# Editing a nanobody against YbeY

The surface this nanobody covered on YbeY, an rRNA maturation RNase from Buchnera aphidicola, spanned a set of strands, a neighboring helix and a tyrosine-rich stretch. Aromatic side chains lay among polar groups and aspartates. All structures and binding outcomes here were computational predictions, not measurements.

Target: MNLQLDLQIHTKILNNYIPIKKFFVKWISYIFRKKKNIFITIQIVKKSKIKKLNFLYRKIYKPTNILSFSYKNIIHYNYNYIGDLVICHEIVNREACKKKISLESYWASISIHGALHLLGYRHDNNSEFKKMRDIENKSLSKLGYIDFYL

Starting nanobody: QVQLVESGGGSVQAGGSLRLSCAASGQTSNIIIMGWFRQAPGKEREGVAALRPSFGVTYYADSVKGRFTVSLDNAKNTVYLQMNSLKPEDTALYYCAALARPSFGSSNYEPKYYWGQGTQVTVSA

Numbering runs sequentially along each chain, without an antibody scheme. Edited residues always belong to the binder, and their contacts to the target. Each trial was compared with the reference, the best design up to then.

## Trial 1: F104→Y, S106→V, Y113→R

In CDR3, F104 touched the target's L56, S106 made a backbone hydrogen bond to Y57, and Y113 hydrogen-bonded to H76. The variant ranked lower. With no reliable placement on the target, it left the cause unclear.

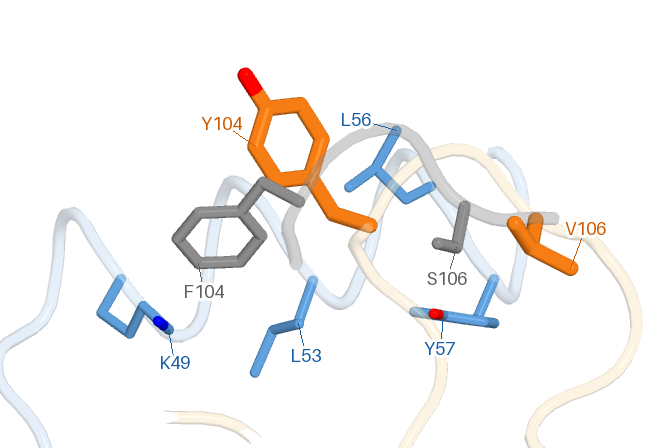
F104→Y and S106→V near the target's K49, L53, L56 and Y57, with old side chains gray, new ones orange and target residues blue. The close-ups each come from a single predicted structure, whose polar contacts are dashed; the text follows the consensus of the predictions, so the two can differ.

## Trial 2: R52→M

R52 in CDR2 lay against F39 and formed a salt bridge with D6. Methionine ranked higher and entered the reference. The pose shifted, with M52 meeting F39 and Y79, and binder F55 reaching Q4. A flexible, nonpolar chain probably suited these rings well enough to outweigh the lost salt bridge.

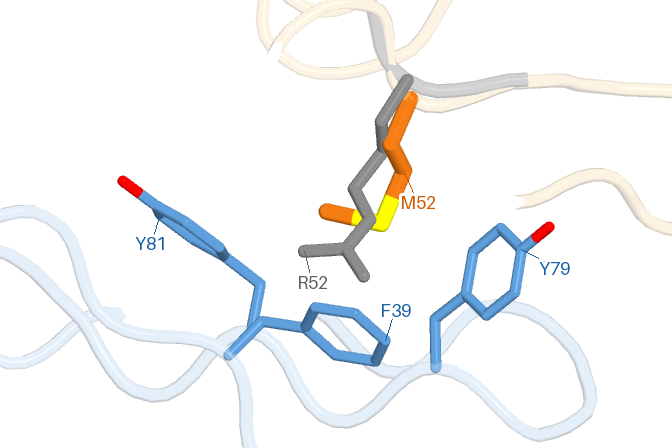
R52→M near F39, Y79 and Y81, with the old binder overlaid on the new pose.

## Trial 3: V57→Q

V57 in CDR2 touched F39 and Y79, also bonding to Y79 through its backbone. The ranking stayed about level, and valine remained. Glutamine kept only F39, suggesting that this link to Y79 was dispensable.

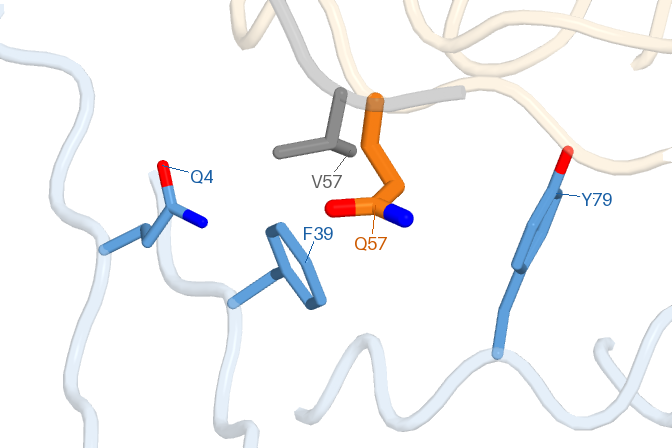
V57→Q beside Q4, F39 and Y79.

## Trial 4: F55→V, L99→Y

F55 in CDR2 spread across Q4, L5, D6, F39 and Y81, while L99 in CDR3 touched I74. Together the edits ranked lower. V55 reached only Q4, and Y99 added H76. Lost coverage at 55 or extra bulk at 99 could have been responsible.

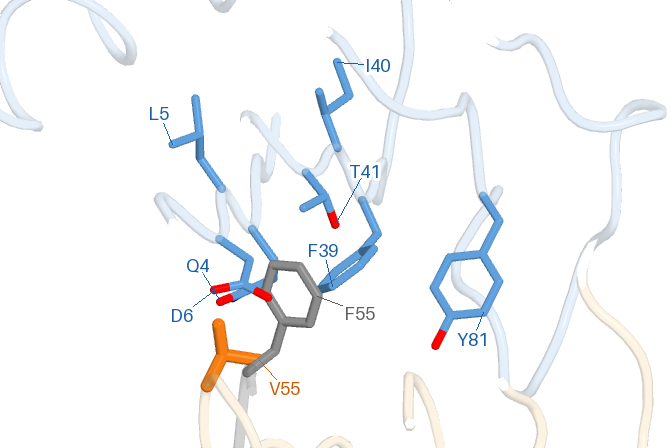
F55→V among Q4, L5, D6, F39 and Y81.

## Trial 5: S54→P, Y59→E

In CDR2, S54 hydrogen-bonded to D6, and Y59 rested against Y77 and Y79. This pair ranked lower. Proline still touched D6 but could not donate a hydrogen bond. Glutamate kept both tyrosines and bonded to the N78 backbone, which perhaps did not repay the loss of a hydroxyl at 54 and a ring at 59.

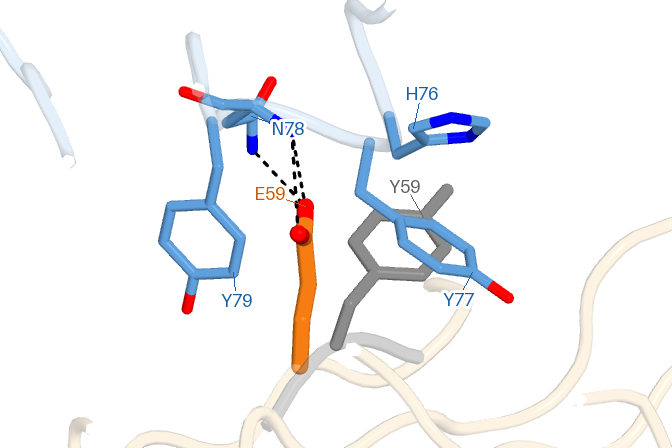
Y59→E beside Y77, N78 and Y79.

## Trial 6: F104→G, Y109→L

F104 now touched K49. Y109, also in CDR3, hydrogen-bonded to Q43 and D84 and leaned on F69 and Y71. The variant ranked about the same and was not kept. G104 only grazed L56, while L109 settled against L56 and Y57, so new hydrophobic contact may have offset the losses.

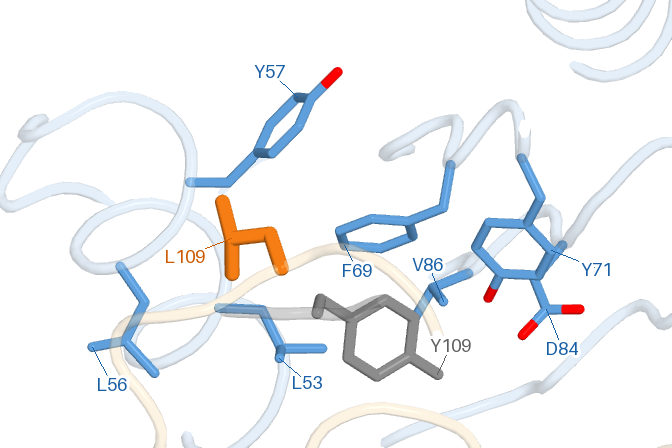
Y109→L among L56, Y57, F69, Y71 and D84.

## Trial 7: R101→H

R101 in CDR3 hydrogen-bonded to T41 and Y81 and formed a salt bridge with D84. Histidine ranked far lower. No dependable pose emerged, plausibly because this shorter, mostly neutral side chain lacked arginine's reach and charge.

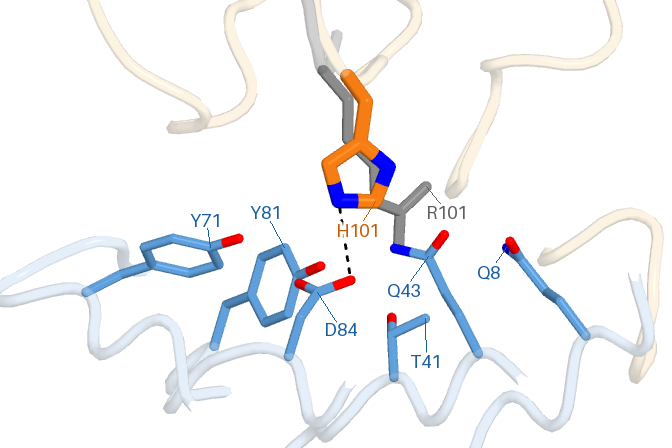
R101→H near T41, Y81 and D84.

## Trial 8: F55→W, G105→R, Y109→M

F55 covered the patch around Q4 and F39, G105 in CDR3 had no lasting contact, and Y109 bonded to Q43 and D84. The combination ranked lower. W55 lost L5, R105 found no steady partner, and M109 touched Y57 and F69 without hydrogen bonds. Leucine had also shed those bonds without an overall drop, so their loss was an incomplete explanation.

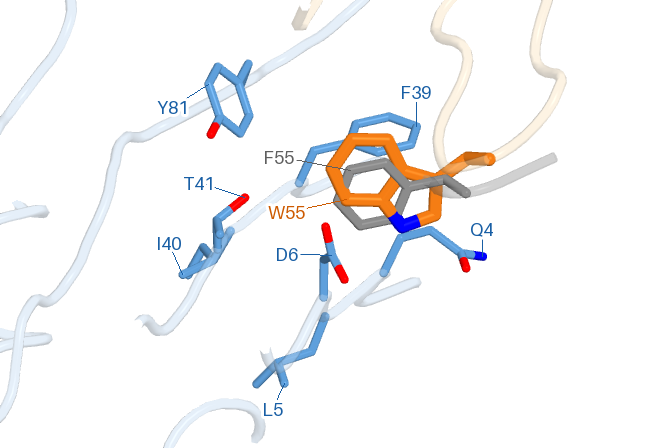
F55→W among Q4, L5, D6, F39 and Y81.

## Trial 9: F55→L, S106→N

F55 lay over Q4, L5, D6, F39 and Y81, whereas S106 only brushed L56. The result ranked lower. N106 gained a backbone hydrogen bond to Y57, but L55 held only D6, a poor partner for a hydrocarbon. That thinner coverage may have contributed.

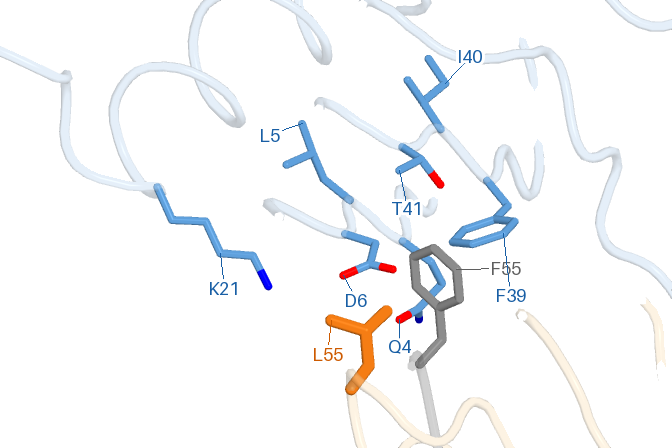
F55→L near Q4, L5, D6 and F39.

## Trial 10: F55→L, F104→L, Y113→F

F55 occupied the same patch, F104 touched K49, and Y113 both touched and hydrogen-bonded to H76. This variant ranked far higher, and all three edits passed into the reference.

L55 now reached Q4, L5 and F39. L104 nestled against Q43, K49 and L53, and F113 stayed on H76 without a hydroxyl. In CDR1, I32 gained F39, and I33 gained Y77 and Y81. A better nonpolar fit seemed likely, though no edit was isolated. Since F55→L also appeared in trial 9, the accompanying edits evidently mattered.

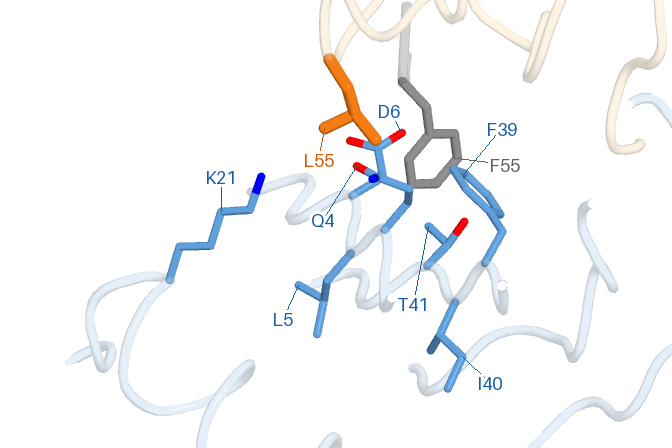
F55→L beside Q4, L5, D6 and F39.

## Trial 11: Y59→P

Y59 now lay against Y77 and N78. With proline, the design ranked far lower. P59 touched Y79 instead, and binder R101 lost its salt bridge, which in this reference was with D6. Removing the broad ring and constraining the backbone probably disturbed the wider fit.

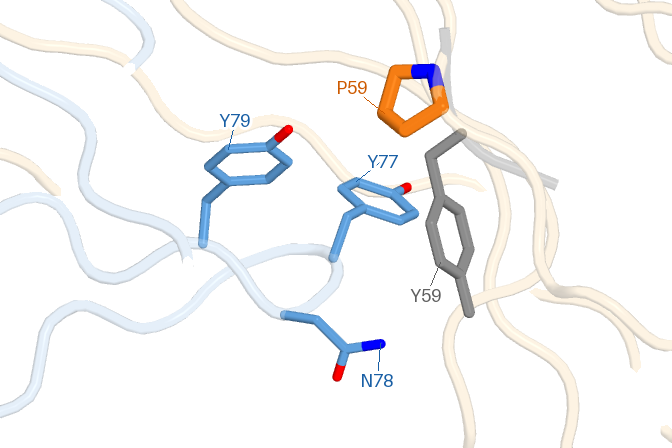
Y59→P near Y77, N78 and Y79.

## Trial 12: Y59→N, R101→N

Y59 met Y77 and N78, while R101 paired with D6 and hydrogen-bonded to T41. The double edit ranked far lower. Its placement was uncertain, but losing both an aromatic face and a positive charge was a plausible cause.

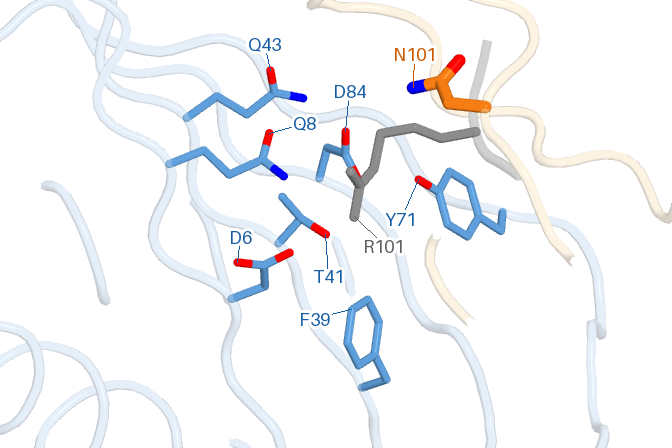
R101→N near D6, T41 and D84, with the variant overlaid on the earlier design's pose.

## Trial 13: Y59→R, S106→I

Y59 rested on Y77 and N78, and the S106 backbone bonded to Y57. These edits ranked far lower. R59 touched Y77 and hydrogen-bonded to Y79, I106 made no stable contact, and the neighboring G105 also lost its bond to Y57. CDR3's looser hold on the helix may have added to the cost of replacing the ring.

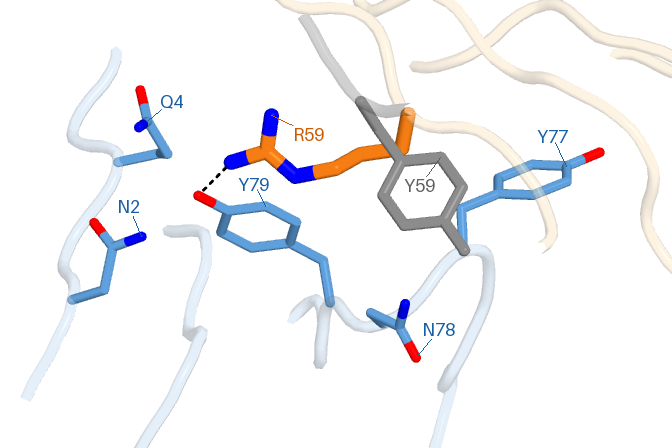
Y59→R beside Y77, N78 and Y79.

## Trial 14: Y59→D, Y109→G, F113→V

Y59 touched Y77 and N78, Y109 sat among Y57, F69 and Y71 with bonds to Q43 and D84, and F113 met H76. Replacing all three ranked lower. D59 kept Y77 and bonded to Y79, but G109 lost steady contact and V113 scarcely reached H76. The smaller residues likely left too much surface uncovered.

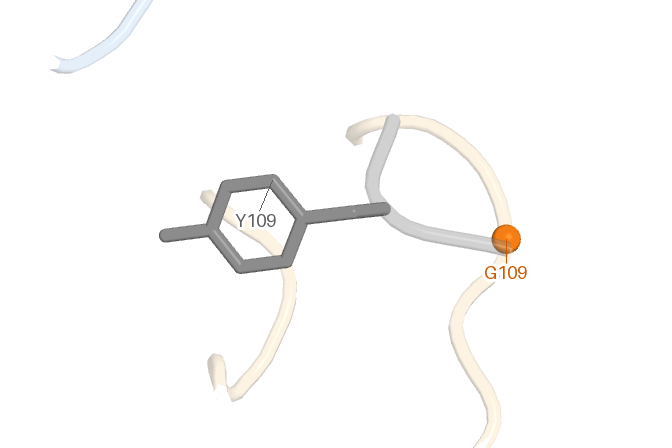
Y109→G, with the old binder overlaid on the new pose and no target residue near enough to draw.

## Trial 15: L99→W

L99 sat against I74 and Y81. Tryptophan ranked far lower. It added Y71 and H76, yet binder M52 and L55 both lost Q4. The bulky ring may have pried CDR2 away, so extra local contact came at a wider cost.

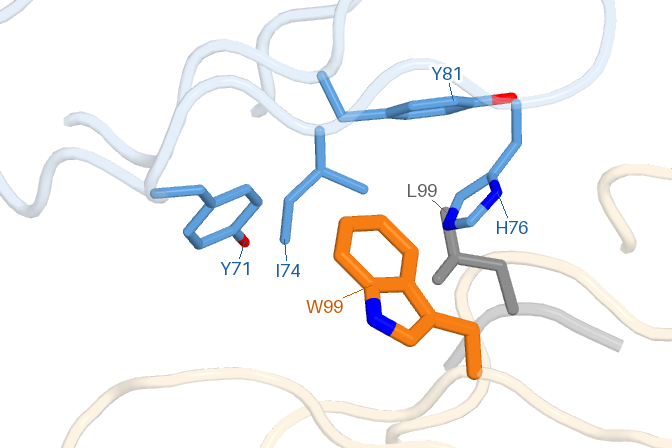
L99→W among Y71, I74, H76 and Y81.

## Trial 16: L99→R

The same leucine, beside I74 and Y81, became arginine. This too ranked far lower. No trustworthy pose was found; a long, charged chain presumably fitted poorly in a nonpolar spot.

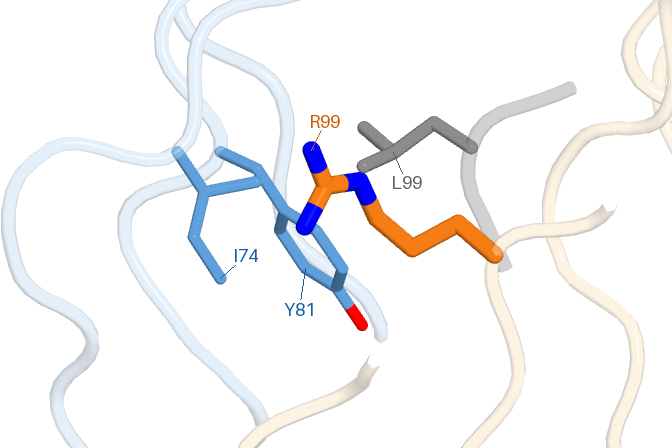
L99→R near I74 and Y81.

## Trial 17: I32→A, I33→V

In CDR1, I32 touched F39 and Y81, and I33 touched Y77 and Y81. Trimming both ranked far lower. A32 kept F39 and V33 met H76 and Y77, but neither reached Y81, suggesting that the isoleucines' length helped cover that ring.

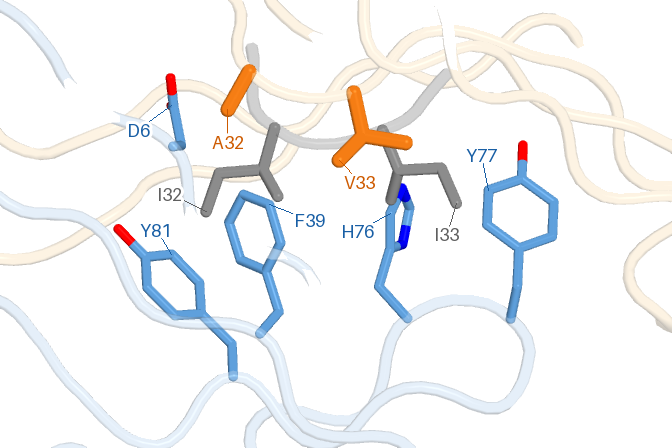
I32→A and I33→V near F39, H76, Y77 and Y81.

## Trial 18: S54→R, N108→P

S54 hydrogen-bonded to D6, while N108 in CDR3 had no persistent contact. The pair ranked higher and was kept. R54 formed a salt bridge with D6 and reached Q8, while P108 stayed off the target and binder E110 lost contacts. Charge pairing may have helped, as may a stiffer loop, but the two were not separated.

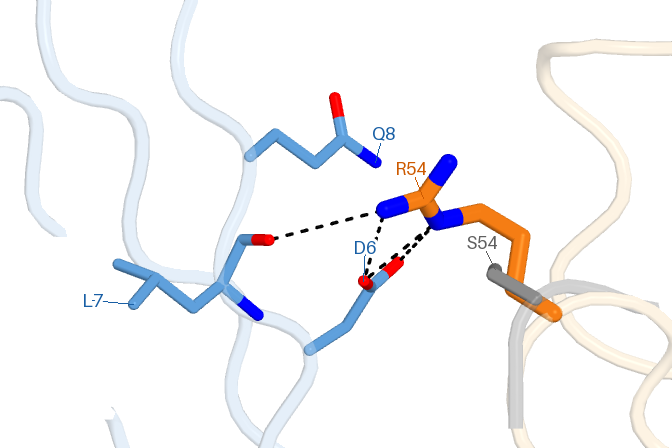
S54→R beside D6, L7 and Q8.

## The resulting design

The best design came from trial 18 and carried R52→M, S54→R, F55→L, F104→L, N108→P and Y113→F. It ranked far higher than the start, with a confidently predicted interface.

Final nanobody: QVQLVESGGGSVQAGGSLRLSCAASGQTSNIIIMGWFRQAPGKEREGVAALMPRLGVTYYADSVKGRFTVSLDNAKNTVYLQMNSLKPEDTALYYCAALARPSLGSSPYEPKFYWGQGTQVTVSA

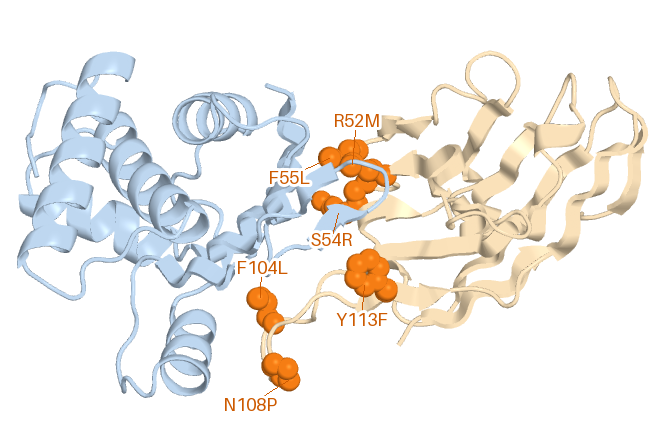
The whole final complex, with the target pale blue, the binder pale orange and changed side chains as orange spheres.

## What this target wants

The predictions favored medium-sized nonpolar side chains over the target's F39, I74 and Y81, supplied by binder I32, I33, M52, L55 and L99. They also favored keeping Y59 against Y77 and N78, since every variant replacing it ranked lower. Binder backbone groups at 35, 36 and 97 held Y77 as well.

Near the target's aspartates, the predictions favored arginine at 101 and, less certainly, at 54; both ended up paired with D6. L104 against the helix and F113 against H76 had support only as part of a group. Y109 bonded to Q43 and D84, although leucine was tolerated there alongside G104.

The changes to avoid, by these predictions, were bulk or charge at 99, shortening or neutralizing R101, removing the ring at 59, and trimming both CDR1 isoleucines.